Substitutions in a nanobody against a blue copper domain protein

A glutamate on a beta strand, among neighbours rich in valine and threonine, marked the site examined here. The target was a blue (type 1) copper domain-containing protein from Acidimicrobiales, and the binder was a 125-residue nanobody. All structures and outcomes came from computation, and no affinity was measured.

Target sequence: MALASILALGAVGCSDDDGAVDLSKCKSVAPVDGVTELTITGKNMAFDEECFQIEPGAVEITFVNDDSGVTHNLHVTGPGEVNEATPLERGVVTHVLEVDLVEPGTYKYICDPHPKTMKGNLVVGEVPA

Starting nanobody: EVQLVESGGGLVEAGGSLRLSCVASGLTSPLRPMAWFRQVPGQEREFVSHISRGGITTYYADSVKGRFTISRDNAKNAMYLQMNELKPDDTAVYYCAAMSRFSGEIYDPSSYAFWGQGTQVTVSS

Modelled complex:
């Protein structure tokens, strides 16, 4: 059933990259000197942004764990075998993570201890109409 | 070879202002996030301020927030620290620092791979 495929993309969380990404909900960020800067804050068991739309290239992510005493990290995976994470640490801490997101496509970020409630997408490159 | 050179330190009376500069040379790759740290002899280096590569994101130690302003000019490979309302407790050697590609926590000196030689700031009462 076609609806079952659509529901699987939405109902069980992130099963595939093609799923429930609504680009109108993504924050667009342009590179500066060839590097895209993002800030992602974990607070109250949530990320403050759940989607970014960016150009391919080097990305500098400042991850802020603003939940005092709560363990969070930022773990980015996706095309090109990207698999980079900040350490698991109790808040309040601020880390810089630099990743090379050169292949177009949808990359995912999660908090490893809280993957169902703390997740988002980095949509890289042009998305076909 | 990457070198960071601080300037602008000196002697100033309490309530006065100074502007520190840090010029990077020998960089053949993109600029990195940068920070100012300070140190009094016999004490550990203290975080003062951090600025992202693009200059959009800044952080400050609570002790300097509202008085100090970090900025950068990437066309000149320079970073600045405007220090207003200086207090005797601000007396220290101020260091410019830059992160490596895979840096950790911004407040931790061990997250920074490149360091200047330091510039003395002395605030008299």
């Amino acid at each position: 059933m076609a609806l079952a495929s659509i529901l699987a993309l939405g109902a069980v969380g992130c099963s595939d990259d093609d799923g429930a990404v609504d680009l109108s909900k993504c924050k667009s960020v342009a590179p500066v000197d060839g590097v895209t800067e993002l800030t992602i804050t974990g607070k109250n068991m949530a990320f403050d942004e759940e989607c970014f739309q960016i150009e391919p290239g080097a990305v500098e992510i400042t991850f802020v764990n603003d939940d005092s005493g709560v363990t969070h990290n930022l773990h980015v995976t996706g095309p090109g075998e990207v698999n980079e994470a900040t350490p698991l640490e109790r808040g309040v801490v601020t880390h810089v993570l630099e990743v090379d997101l050169v292949e177009p496509g949808t990359y995912k970020y999660i908090c490893d201890p809280h993957p169902k409630t703390m997740k988002g997408n980095l949509v890289v490159g042009e998305v076909p109409a | 070879e990457v070198q960071l050179v601080e300037s602008g330190g000196g002697l100033v009376e309490a309530g006065g202002s100074l502007r520190l500069s840090c010029v990077a040379s020998g960089l053949t790759s993109p600029l990195r996030p940068m920070a100012w740290f300070r140190q009094v002899p016999g004490q550990e280096r203290e975080f003062v301020s951090h600025i992202s590569r693009g200059g959009i994101t800044t952080y400050y130690a609570d002790s300097v927030k509202g008085r100090f302003t970090i900025s950068r000019d990437n066309a000149k490979n320079a970073m600045y620290l405007q220090m207003n309302e200086l207090k005797p407790d601000d007396t220290a050697v101020y260091y410019c620092a830059a992160m490596s590609r895979f840096s950790g926590e911004i407040y931790d000196p061990s997250s920074y791979a490149f360091w200047g030689q330091g510039t003395q700031v002395t605030v008299s009462s």

Residues are numbered sequentially along each chain, without an antibody numbering scheme. Initially, the nanobody's CDR2 loop hydrogen-bonded to that glutamate, E37, while its CDR3 backbone paired with the target strand at T94 and V96. Each trial modified the incumbent, the best design up to that point, and only improvements were carried forward.

In trial 1, scoring placed P33->V + S52->H below the incumbent. In CDR1, P33 had grazed target E60 and V96, while S52 in CDR2 had hydrogen-bonded to target E37. The variant could not be placed reliably, and neither substitution could be singled out.

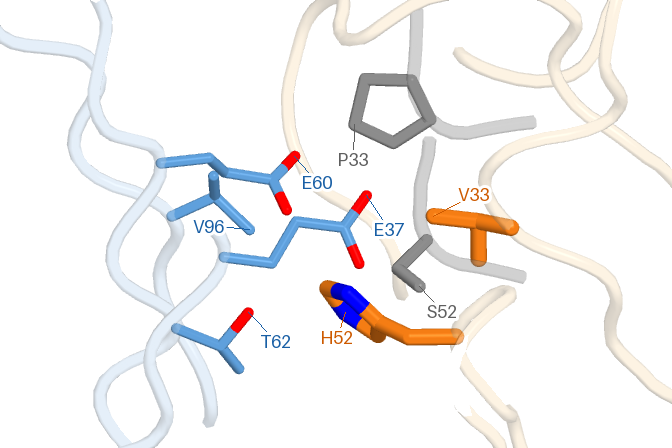
P33->V + S52->H near target E37, E60, T62 and V96, with old side chains gray, new ones orange and target residues blue. Only one of the repeated predictions is pictured each time, with dashes for its possible hydrogen bonds; the description keeps to bonds found in a majority of the models.

With the incumbent as baseline, R101->Y + S103->Y lowered predicted affinity in trial 2. These CDR3 positions had only brushed target E98 and V96, respectively. Two aromatic rings may have been hard to accommodate, but no dependable pose emerged to show it.

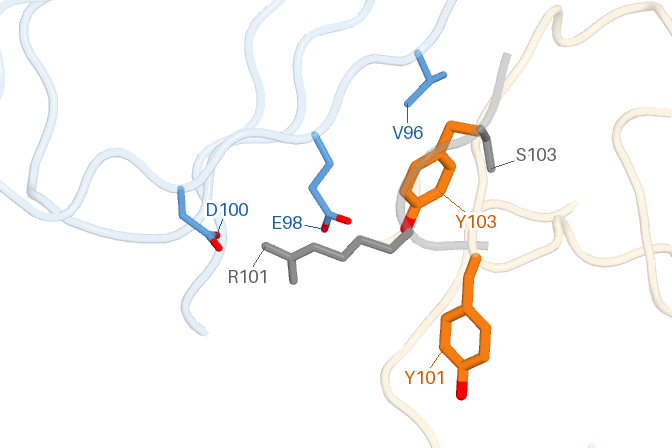
R101->Y + S103->Y near target V96, E98 and D100.

The T57->Y variant of trial 3 was dropped as a weaker predicted binder. The CDR2 threonine had lightly touched target E37 and T39. The new binding geometry was uncertain, leaving crowding by the ring as a conjecture.

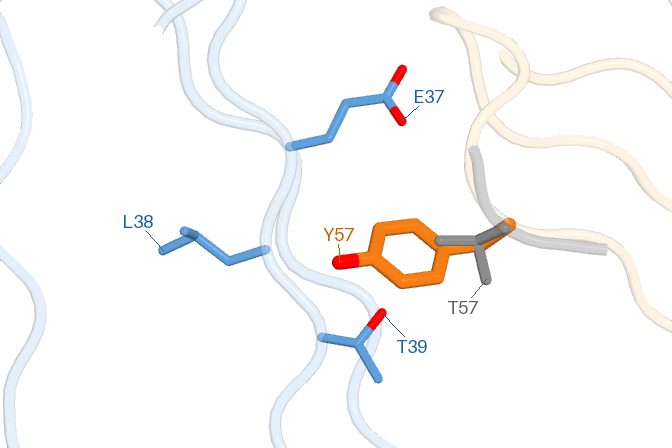
T57->Y near target E37, L38 and T39.

In trial 4, E105->L left the modelled hold on the target looser. In CDR3, E105 had rested against target V93 and made a backbone hydrogen bond to target H95, but lay near the like charge of target E89. Removing that apparent repulsion did not suffice, and the variant had no well-defined pose.

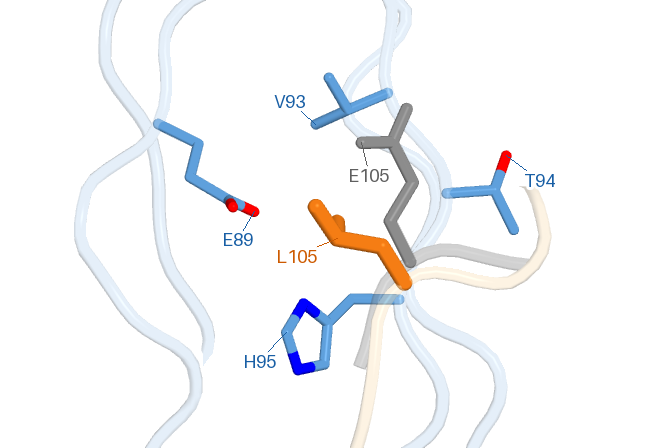
E105->L near target E89, V93, T94 and H95.

Scoring of R101->K in trial 5 placed it about level with the incumbent. The marginal contact with target E98 disappeared, as did the close approach of binder E105 to target E89. Exchanging one positive side chain for another at this peripheral position seemed to matter little.

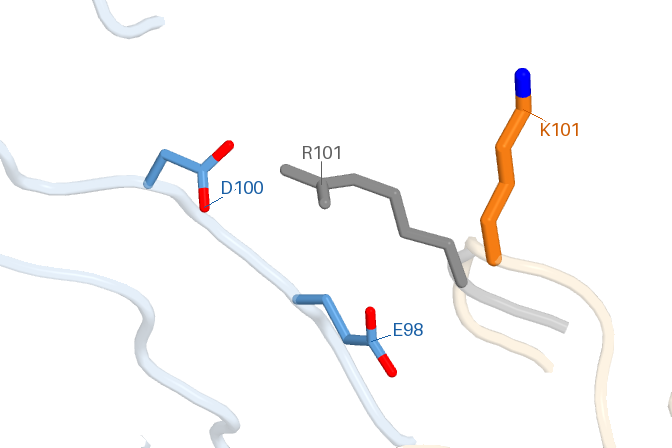
R101->K near target E98 and D100.

In trial 6, T57->W + Y59->W reduced computed affinity. Binder T57 had skimmed target E37 and T39, and Y59, also in CDR2, had lain against target T62 and T94. Two indoles may have been too bulky for this strand surface, although their contacts could not be established.

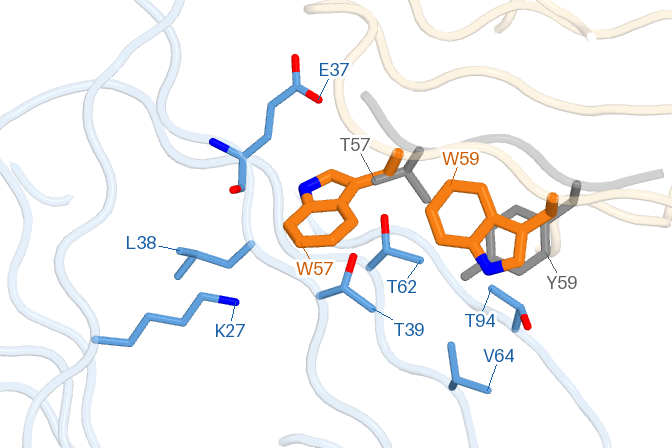
T57->W + Y59->W near target E37, T39, T62, V64 and T94.

The S52->N + E105->L variant of trial 7 brought no clear predicted gain or loss and was set aside. N52 traded the serine's bond to target E37 for one to target T62 and contact with target E60. L105 lay against target E89, V93 and H95 without charge repulsion. Since the leucine alone had fared worse, the asparagine appeared to compensate for it.

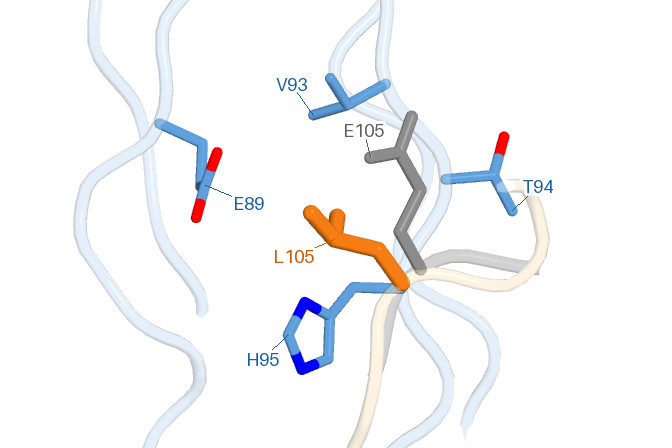
E105->L near target E89, V93, T94 and H95.

In trial 8, S52->N + T57->I + I106->E loosened the predicted hold. Besides altering two residues near target E37, it put a charge in place of CDR3's I106, which had packed against target T94 and paired with its backbone. Glutamate plausibly suited this acidic target poorly, but no trustworthy pose was available to separate the effects.

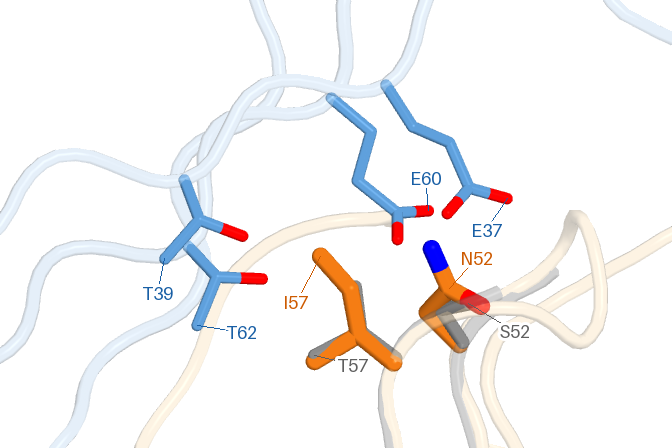
S52->N + T57->I, overlaid on the earlier pose, near target E37, T39, E60 and T62.

Scoring of S52->G in trial 9 placed it far above the incumbent, which it replaced. Glycine gave up the serine's hydrogen bond and only grazed target E37 and E60, while binder E105 gained packing against target T94 and a hydrogen bond to its backbone. Removing the side chain probably gave the loops room or flexibility to settle against the target, outweighing the lost bond.

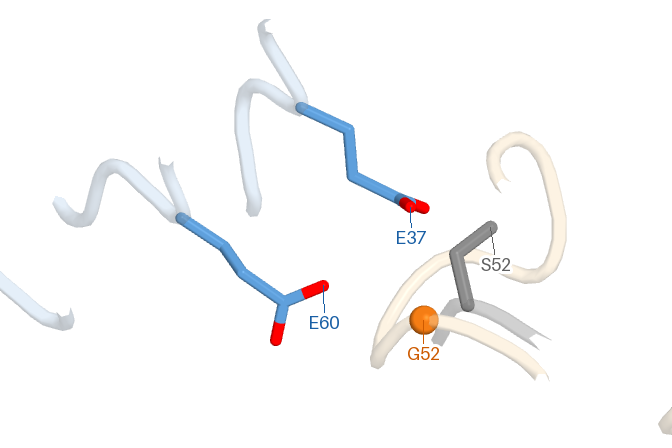
S52->G near target E37 and E60.

Against this new baseline, P33->R + G104->S sharply lowered predicted affinity in trial 10. P33 had brushed target E60, V96 and E98, and G104 in CDR3 had paired with the backbone of target V96. Although the nearby glutamates offered partners for arginine, no reliable complex was obtained, and the cause remained unresolved.

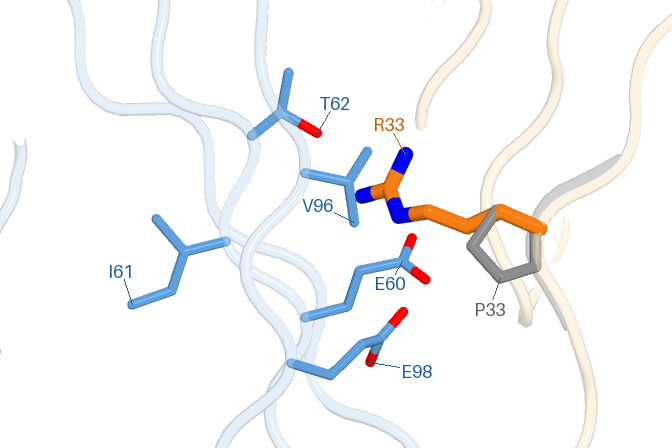
P33->R, overlaid on the earlier pose, near target E60, T62, V96 and E98.

The Y59->T + G104->L + Y107->L variant of trial 11 was discarded, with far weaker binding predicted. It removed the ring lying on target T62 and T94, enlarged the glycine paired with target V96, and replaced a CDR3 tyrosine at the edge of target T94. Lost aromatic packing may have contributed, but the new arrangement was uncertain.

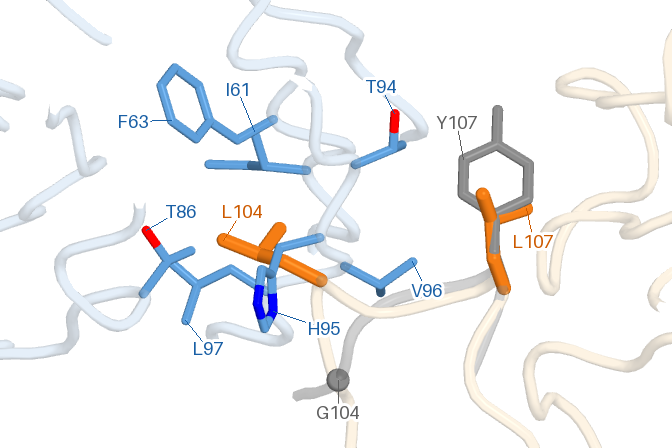
G104->L + Y107->L, overlaid on the earlier pose, near target T86, T94, H95 and V96.

In trial 12, G54->M + I106->H left the modelled hold much looser. Both original residues had made backbone hydrogen bonds, G54 in CDR2 to target E37 and I106 to target T94. The variant could not be positioned with confidence, so either attachment might have been disturbed.

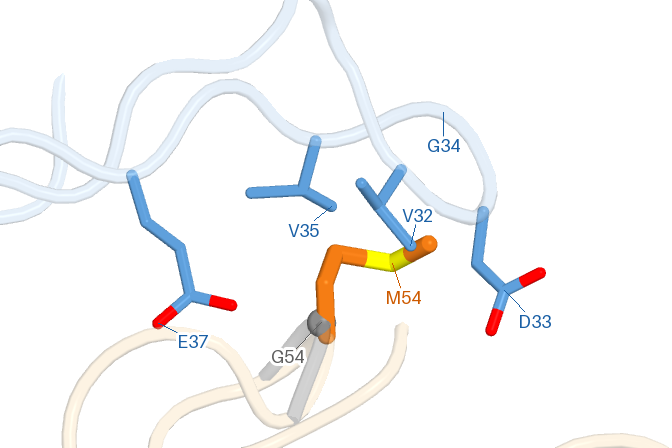
G54->M, overlaid on the earlier pose, near target V32, D33, V35 and E37.

Scoring of Y59->F + D108->R in trial 13 placed it above the incumbent, and both substitutions joined G52. Lacking the hydroxyl, F59 kept contact with target T62 and T94 and added the nonpolar target V64. In CDR3, D108 had had no stable partner, whereas R108 formed a salt bridge with target E89. Better packing, complementary charge or both could have accounted for the gain.

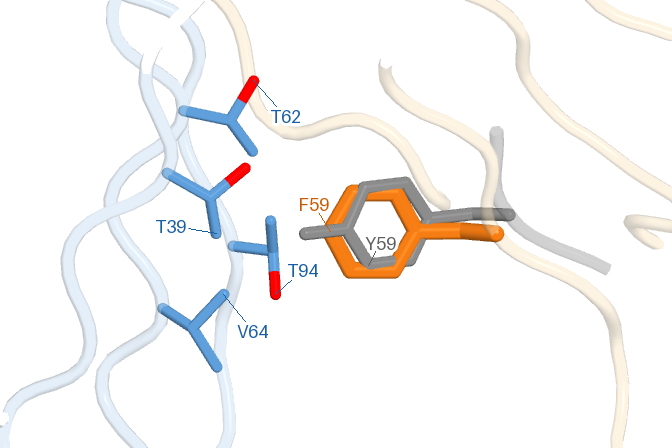
Y59->F near target T39, T62, V64 and T94.

Relative to that incumbent, G52->S + F59->Y + Y107->D greatly reduced computed affinity in trial 14. S52 regained its bond to target E37, but the backbones of binder G55, I56 and T57 all lost theirs. Y59 no longer reached target V64, D107 lost the light contact with target T94, and binder E105 again approached target E89. This suggested that serine competed with the loop backbone for target E37, although the other substitutions may have shared in the loss.

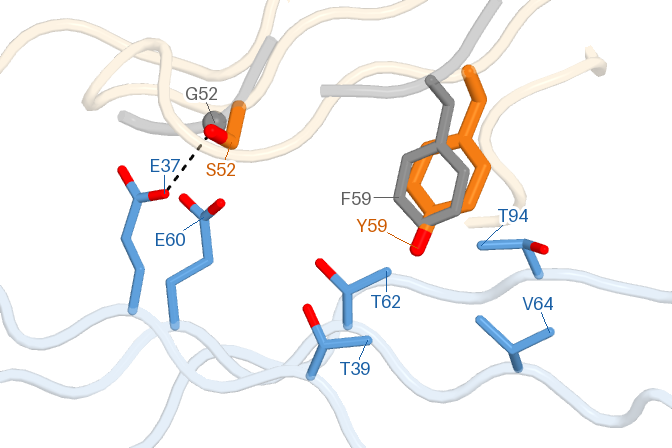
G52->S + F59->Y near target E37, E60, T62, V64 and T94.

The G104->Y variant of trial 15 was rejected as a much weaker predicted binder. Tyrosine preserved the backbone pairing with target V96 and added packing against target T86, P87 and H95, while binder E105 ceased to pack against target T94. These contacts did not explain so large a loss.

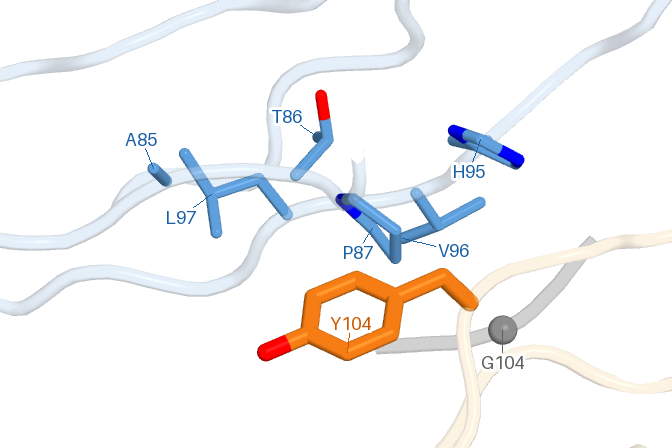
G104->Y near target T86, P87, H95 and V96.

In trial 16, G52->E left the predicted hold far looser. Where glycine had made only faint contacts, glutamate pressed against target E37 and V96 and hydrogen-bonded to target T62, but sat near the like charge of target E60. Binder P33 gained packing on target E98, whereas F59 lost target V64 and framework N74 lost its bond to target D33. Charge and bulk between two target glutamates probably outweighed the added contacts.

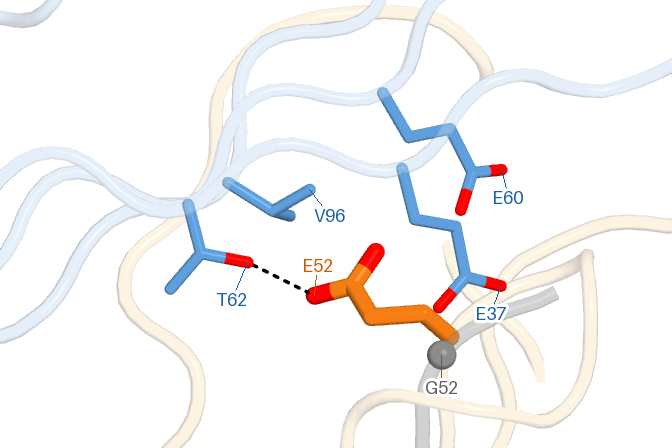
G52->E near target E37, E60, T62 and V96.

Scoring of M99->F + S100->G + G104->Y in trial 17 placed it above the incumbent, and all three CDR3 substitutions were kept. F99 lay on target V96 as methionine had, and G100 grazed target E98 where serine had had no steady contact. Y104 again covered target T86, P87 and H95 while retaining the backbone pairing. Binder R32 gained a salt bridge to target E98, and binder E105 lost its packing and hydrogen bond with target T94. Because the tyrosine alone had been strongly disfavoured, one or both companions presumably helped the loop accommodate it.

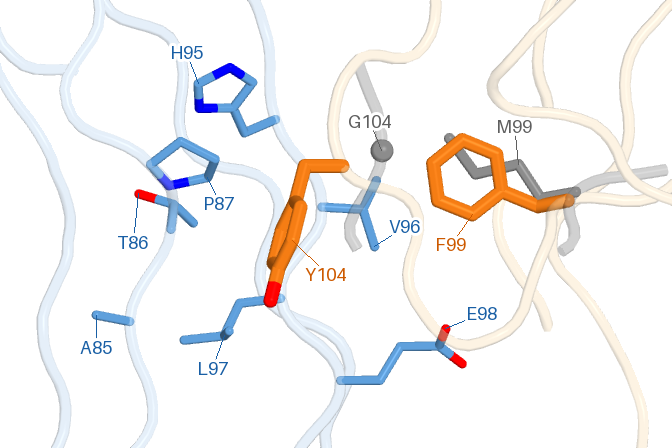
M99->F + G104->Y near target T86, P87, H95, V96 and E98.

The best design overall carried S52->G + Y59->F + M99->F + S100->G + G104->Y + D108->R. It ranked far above the start and had a confidently predicted interface.

Final nanobody: EVQLVESGGGLVEAGGSLRLSCVASGLTSPLRPMAWFRQVPGQEREFVSHIGRGGITTFYADSVKGRFTISRDNAKNAMYLQMNELKPDDTAVYYCAAFGRFSYEIYRPSSYAFWGQGTQVTVSS

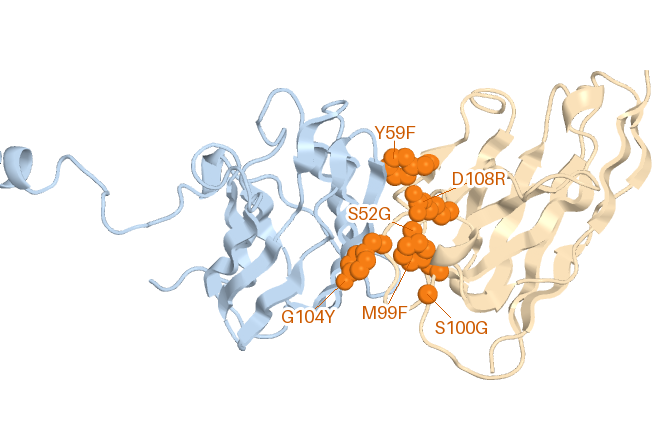
The whole final complex, with the target pale blue, the binder pale orange and side chains that differ from the start as orange spheres.

The predictions favoured a binder attached through its backbone in two places: residues 54 to 57 around target E37, and residues 104 and 106 along target V96 and T94. Glycine at binder position 52 was the only substitution to give a gain by itself. Around these attachments, the preferred design laid nonpolar or aromatic side chains on the target, with I56 on target V32, F59 on target T62, V64 and T94, F99 on target V96, and I106 and Y107 on target T94. Binder R32 and R53 supplied positive charge opposite target E98. Support for R108 was weaker, since it arrived with F59 and its salt bridge was not among the final contacts.

The predictions argued against glutamate at binder position 52, large aromatic rings at 57, and leucine at 105 by itself. Every variant that introduced an acidic residue fared worse, though usually alongside other substitutions. Tyrosine at 104 was favoured only together with F99 and G100, so added contacts alone were a poor guide to predicted affinity.